# Substitutions in a minibinder against a PI3K-ABD domain-containing protein

The target is a PI3K-ABD domain-containing protein from Clupeocephala.

Target sequence: MCKSFLLLKSILVDCLLPNGMILTLECLREATLITVKHELFKEARKYPLYHLLQEESSYIFVSVTQEAEREEFYDETRRLCDLRLFQAFLKVIEPVGNREEKILNREIGICLGLFRSYKHTVSFDNVL

Starting binder sequence: EPPRITLRKEDGKIIITVEVNGKRVVGVLDDDDNNIYYIDVSPLNVKPEDVEGEYEGTFIDEDGNEYRVRVKSVLFDGILYIKILKILKLLQ

All structures and binding outcomes described here are computational predictions, not measurements.

## I39→L and F76→H

This candidate is predicted to be strongly damaging relative to the starting binder, which is the initial template. Binder F76, on strand 6, lies against target V62, V64, R70, F89 and K91, while binder I39 has no steady contact. After the substitutions, no reliable complex is found. The smaller, more polar histidine probably suits this largely nonpolar patch poorly, although its effect is not isolated.

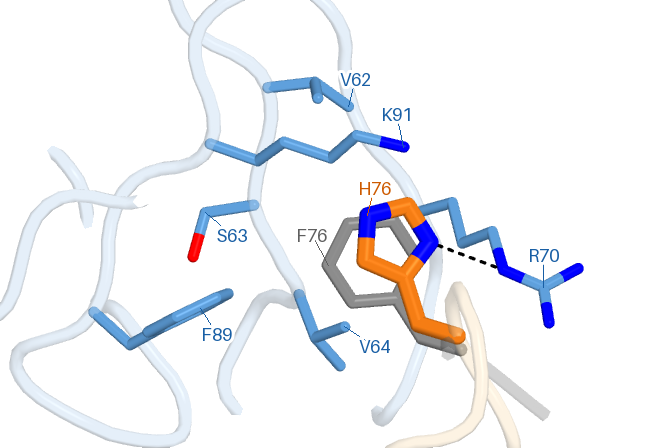
Binder F76→H near target V62, V64, R70, F89 and K91, with the old side chain gray, the new one orange and target residues blue. These views use one predicted model apiece and draw its polar contacts as dashes; some don't hold up in repeat predictions, and the text doesn't count them.

## G22→A and D40→N

The pair is computed to be unfavorable. Binder loop position 22 stays off the target, and N40 on strand 4 only grazes target T121, where the aspartate had no steady contact. The contacts do not explain the decline.

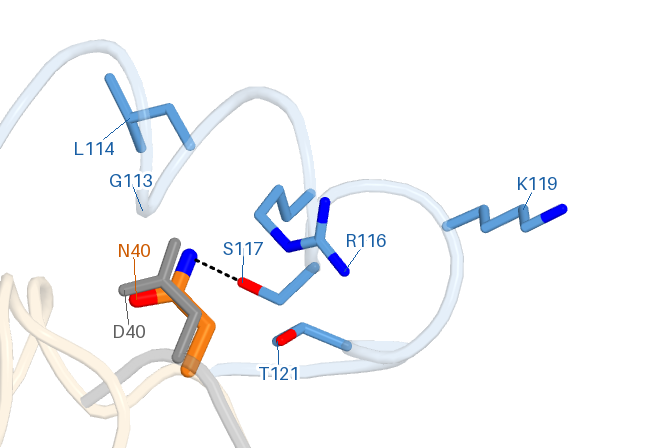
Binder D40→N with target R116, K119 and T121.

## I14→V and P43→A

The calculation disfavors this candidate. Neither binder position, on strand 2 and in a loop respectively, touches the target steadily before or after. The binder shifts and its D77 stops packing against target K91, which suggests an indirect effect.

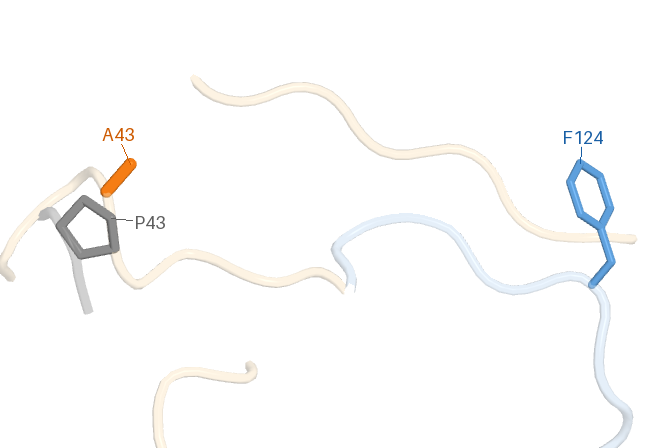
Binder P43→A with target F124.

## L29→I and E52→K

These substitutions are predicted to destabilize the complex severely. Binder L29 on strand 3 has no regular partner, but loop residue E52 forms a salt bridge with target R70. The candidate cannot be placed with confidence, plausibly because lysine turns that attraction into repulsion.

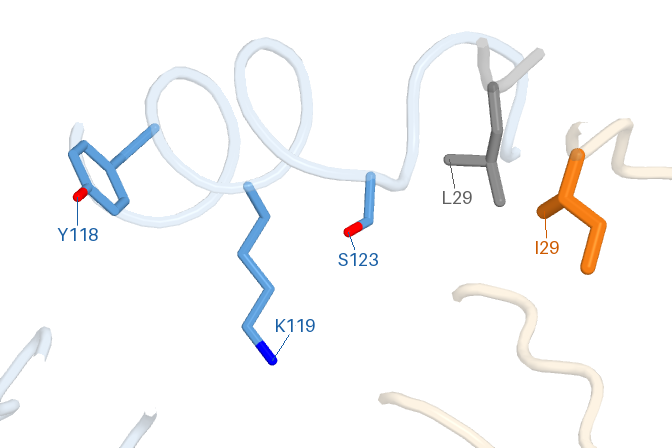
Binder L29→I with target Y118, K119 and S123.

## D40→M and D77→L

The combination is predicted to be harmful. At binder loop position 77, leucine gives up the salt bridge to target K91 and rests against L16 and K91. Binder position 40 remains out of contact. As the binder moves, its Y81 gains a hydrogen bond to target Q87 and its F76 leaves target R70, so the cost has several possible sources.

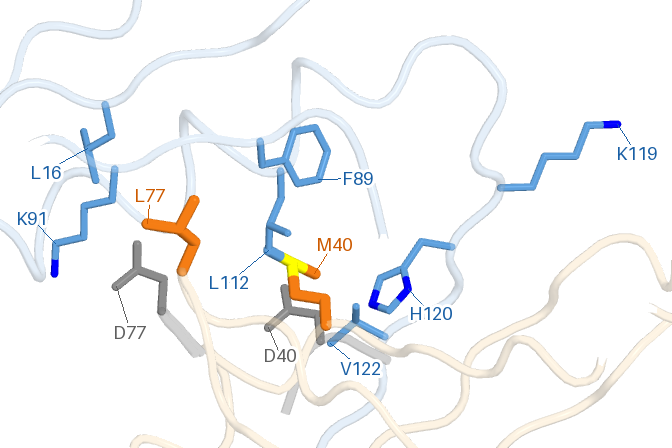
Binder D77→L and D40→M with target L16, F89, K91 and H120.

## D77→N and I82→L

This candidate is computed to be unfavorable. Neutral binder N77 sits against target F89 in a shifted complex and cannot keep the salt bridge to K91. On strand 7, binder L82 loses the faint contact that isoleucine has with target F86. Either loss may contribute.

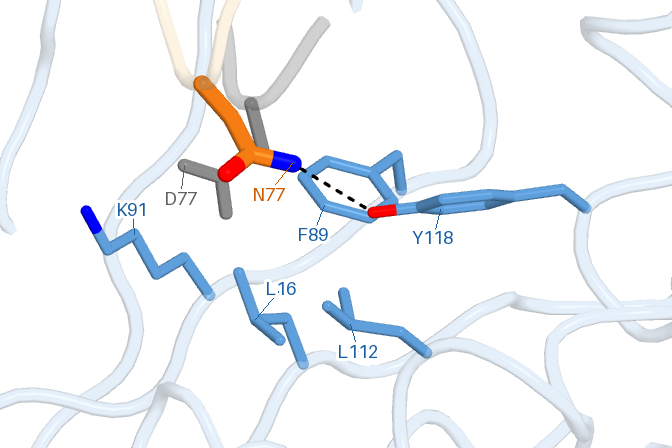
Binder D77→N with target L16, F89 and K91.

## P43→A and D77→V

The pair is predicted to be tolerated, with no clear gain, so the template is unchanged. Binder V77 trades the salt bridge with target K91 for packing against L16 and F89, while binder position 43 stays out of contact. The binder shifts and its Y81 gains a hydrogen bond to target Q87. New contacts may therefore offset the lost charge pair in some cases.

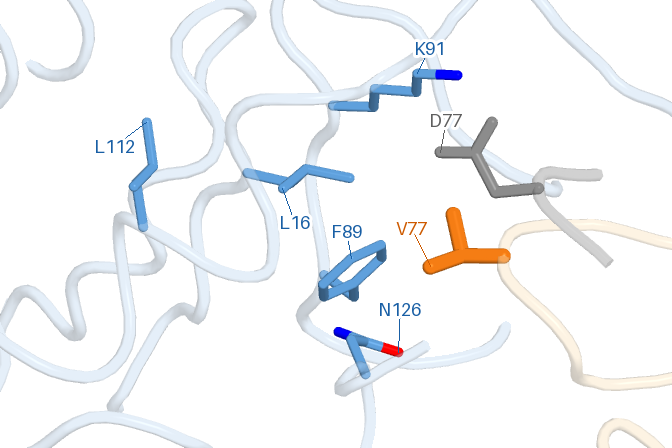
Binder D77→V with target L16, F89 and K91.

## I36→R and E52→D

These substitutions are predicted to be advantageous, and both enter the template. On strand 4, binder R36 keeps isoleucine's contact with target F86 and also reaches Q66. Its long aliphatic stem and polar tip plausibly suit this mixed surface. Binder D52, though shorter than glutamate, retains the salt bridge to target R70. The binder shifts, and its K83 no longer packs against target E67. Neither substitution can be credited alone.

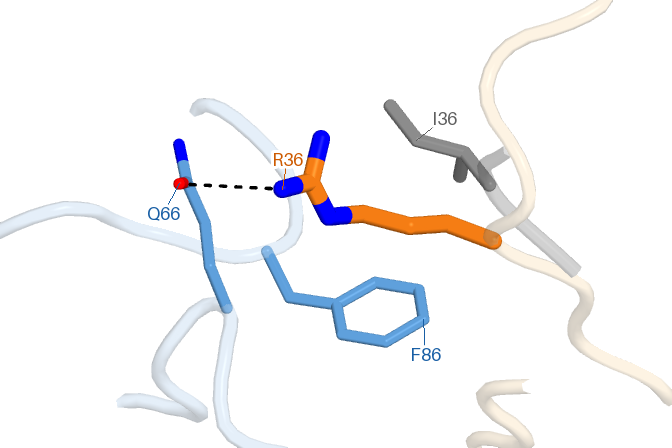
Binder I36→R with target Q66 and F86.

## R36→K and V74→M

This candidate is strongly disfavored by the calculation. Binder K36 stays against target F86 and hydrogen-bonds to its backbone, but loses Q66. On strand 6, binder M74 adds target E69 to valine's contacts with V64, A68 and R70. The binder moves: its K83 regains packing with target E67, but its Y38 and D52 lose target Q87 and R70, respectively. The longer methionine may displace these polar pairs.

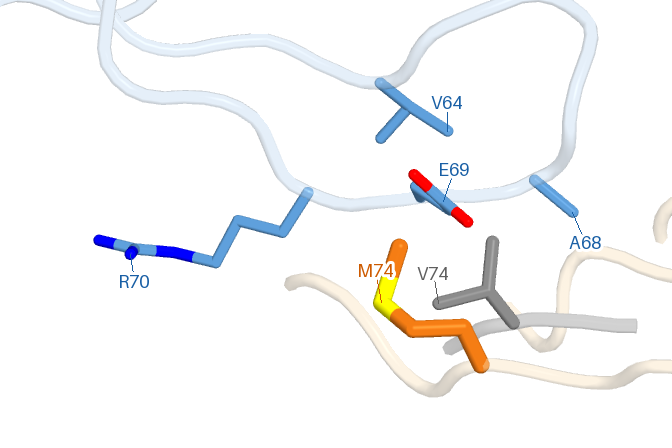
Binder V74→M with target V64, A68, E69 and R70.

## K72→Q and V74→A

The pair is predicted to be very harmful, and no dependable binding mode emerges. In the template, binder K72 on strand 6 hydrogen-bonds to the backbone of target E67, lies against A68 and forms a salt bridge with E69. Glutamine removes that charge, while alanine at binder position 74 offers less surface to target V64, A68 and R70. Both losses could matter.

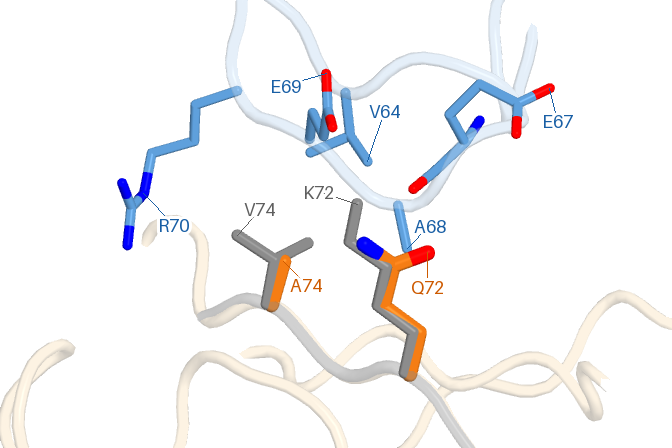
Binder V74→A and K72→Q, laid onto the template's pose, with target V64, E67, A68, E69 and R70.

## D52→N and K83→R

These substitutions are computed to be highly unfavorable. Neutral binder N52 loses the salt bridge to target R70 and merely brushes A68. On strand 7, binder K83 bonds to the backbone of target Q66 and pairs with E67, whereas binder R83 engages target F86 and Q87. The binder docks differently, perhaps because two salt bridges that orient it disappear together.

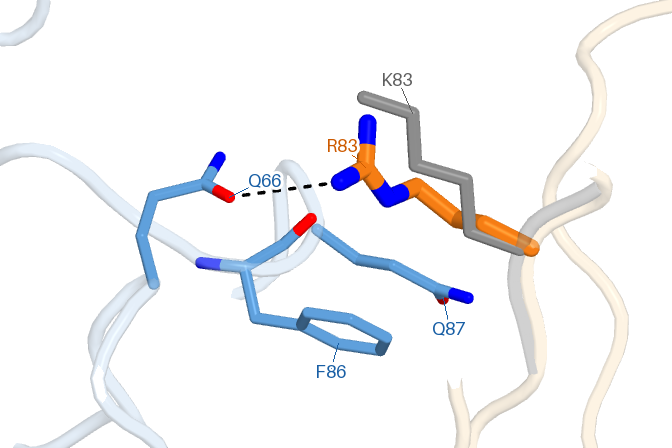
Binder K83→R with target Q66, F86 and Q87, the template laid onto the new pose.

## Y37→W and K72→R

This candidate is predicted to be harmless but no improvement, and it is not carried forward. Binder R72 reproduces lysine's contacts with target E67, A68 and E69, suggesting that either positive side chain serves. On strand 4, binder W37 only skims target F86, as tyrosine does. In the shifted complex, binder Y38 and K83 gain packing with target F86 and E67, while binder R36 loses target Q66.

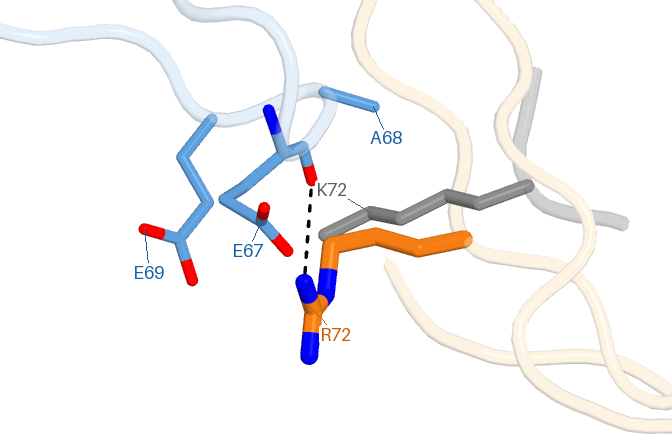
Binder K72→R with target E67, A68 and E69.

## Y37→F and F76→W

The combination is predicted to destabilize the complex greatly. Binder F37 remains marginal to target F86, and binder W76 touches the same target residues as phenylalanine. Elsewhere, binder Y38 loses its hydrogen bond to target Q87, and binder V74 loses target V64. The bulkier indole may disturb neighboring packing, although removal of the hydroxyl from binder Y37 could also matter.

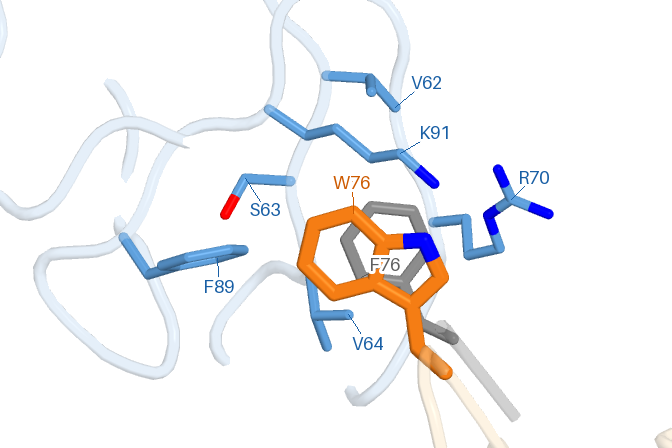
Binder F76→W with target V62, S63, V64, R70, F89 and K91.

## R36→P and Y37→R

The calculation strongly disfavors this pair and finds no convincing placement. Proline removes the binder side chain that spans target Q66 and F86, and it lacks the backbone NH used in strand pairing. Arginine replaces an aromatic residue at the fringe of the interface. Either substitution might disrupt binder strand 4.

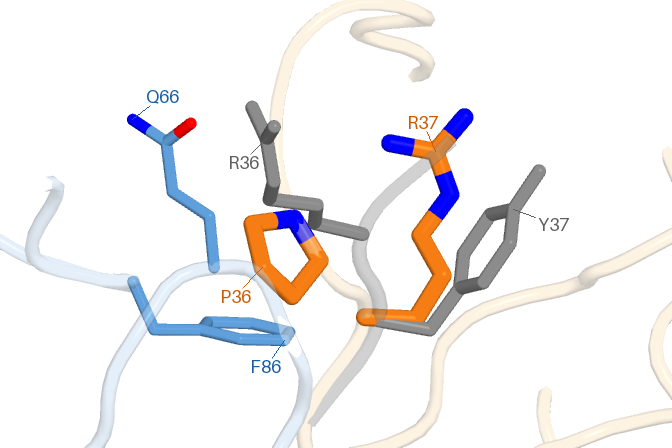
Binder R36→P and Y37→R, laid onto the template's pose, with target Q66 and F86.

## Y37→R and K72→R

This candidate is predicted to be severely damaging, again without a reliable complex. Because binder R72 is tolerated alongside W37, R37 is the likelier cause. Binder Y37 hardly contacts target F86, so its ring may matter more for supporting the binder's own fold.

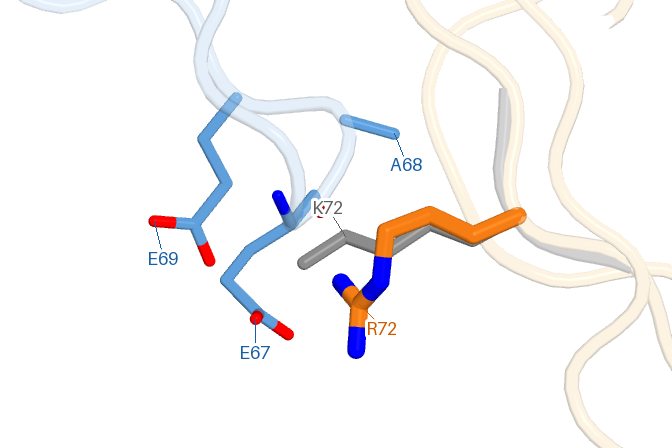
Binder K72→R, laid onto the template's pose, with target E67, A68 and E69.

## D30→P and D77→E

The pair is predicted to stabilize the complex, and the candidate becomes the template. Binder E77 keeps aspartate's salt bridge to target K91 and, in a shifted complex, adds packing against L16, F89 and K91. The extra methylene apparently allows both charge pairing and nonpolar contact. Binder position 30 on strand 3 stays off the target, though proline could act indirectly.

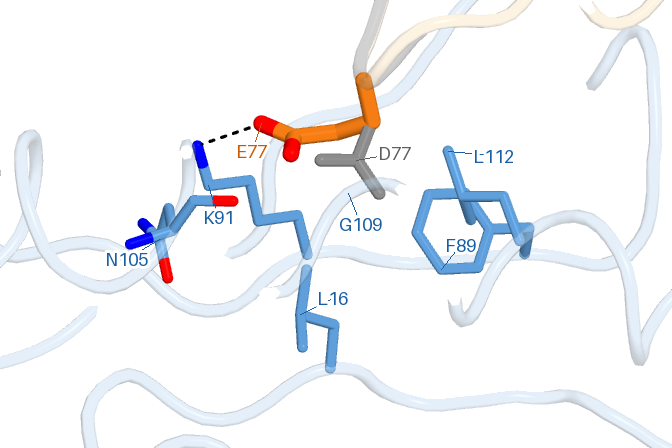
Binder D77→E with target L16, F89 and K91, the previous template laid onto the new pose.

## E77→D and L90→K

These substitutions are computed to be unfavorable. Binder D77 retains the salt bridge to target K91 but gives up the packing against L16, F89 and K91. Binder position 90 on strand 7 has no steady contact in either form. With binder P30 still present, the decline supports a role for glutamate's reach, although L90→K prevents a clean comparison.

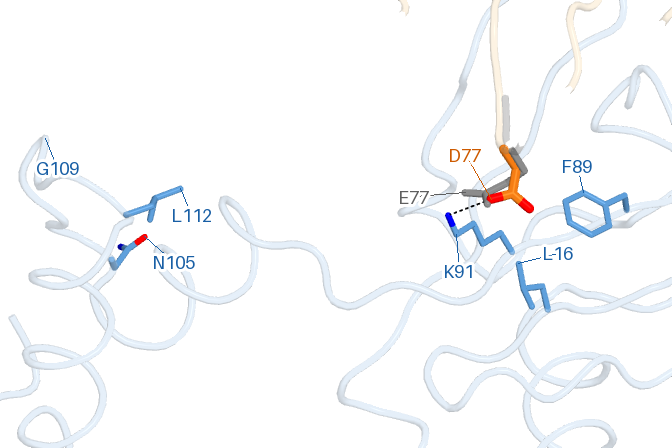
Binder E77→D with target L16, F89 and K91.

## R36→S and V74→I

This candidate is predicted to be harmful. Binder S36 still touches target F86 but loses both Q66 and the hydrogen bond that arginine makes to the F86 backbone in this template. Binder I74 adds contact with target E69. However, binder D52 and L75 lose their salt bridge and backbone hydrogen bond to target R70, and binder K83 loses its salt bridge to target E67. As with methionine, extra bulk at binder position 74 may push these partners apart.

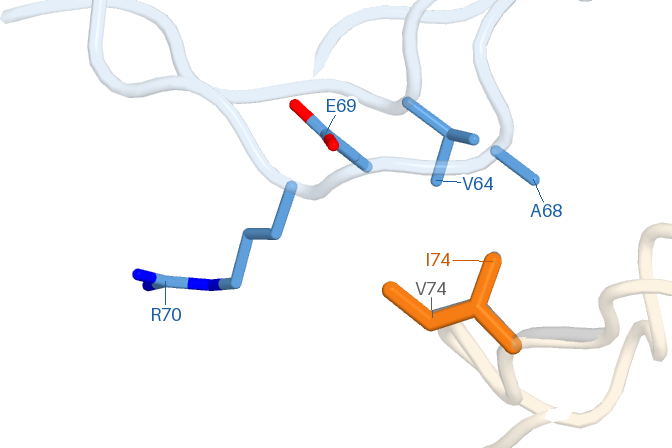
Binder V74→I with target V64, A68, E69 and R70, the template laid onto the new pose.

## Y38→T and P48→A

The calculation favors this pair, and both substitutions are kept. On strand 4, binder T38 lies against target F86, whereas tyrosine touches Q87, and the binder shifts. Binder loop position 48 only grazes target R70 before and after. A compact, strand-favoring threonine may fit better here, but altered loop flexibility could also explain the gain.

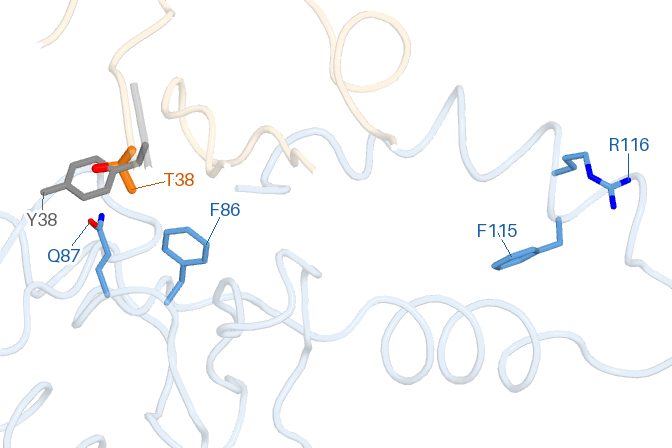
Binder Y38→T with target F86 and Q87.

## The resulting design

The best design carries D30→P, I36→R, Y38→T, P48→A, E52→D and D77→E. It is computed to be far more favorable than the starting binder, and its interface is predicted with confidence.

Final binder sequence: EPPRITLRKEDGKIIITVEVNGKRVVGVLPDDDNNRYTIDVSPLNVKAEDVDGEYEGTFIDEDGNEYRVRVKSVLFEGILYIKILKILKLLQ

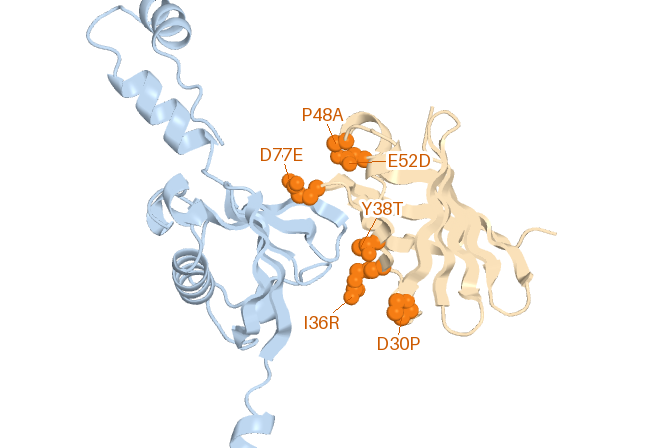
The final complex, with the target pale blue, the binder pale orange and side chains that differ from the start as orange spheres.

## What the predictions favor against this target

Because the substitutions come in pairs, preferences at single positions are inferences. The predictions favor a closely fitted nonpolar center on binder strand 6. Binder F76 covers target V62, S63, V64, R70, F89 and K91, and binder V74 meets target V64, A68 and R70. Binder L75 adds a backbone hydrogen bond to target R70, and binder Y81 contacts target V64, F86 and Q87; neither of these two is varied.

Around this center, the predictions favor complementary charges: an acid at binder position 52 for target R70, lysine or arginine at 72 for target E69, and lysine at 83 for target E67. Glutamate is preferred at binder position 77, where it pairs with target K91 and also reaches L16 and F89. Near target F86, the favored binder residues are a long arginine at 36 and a small threonine at 38.

The features to avoid in the binder are those seen in disfavored candidates: histidine or tryptophan at 76, side chains smaller or larger than valine at 74, loss of the native charge at 52 or 72, and arginine at 37 or 83. Proline, serine and lysine at 36 also appear only in candidates predicted to be worse. Added contacts offer little predicted benefit when the surrounding salt bridges and hydrogen bonds are lost.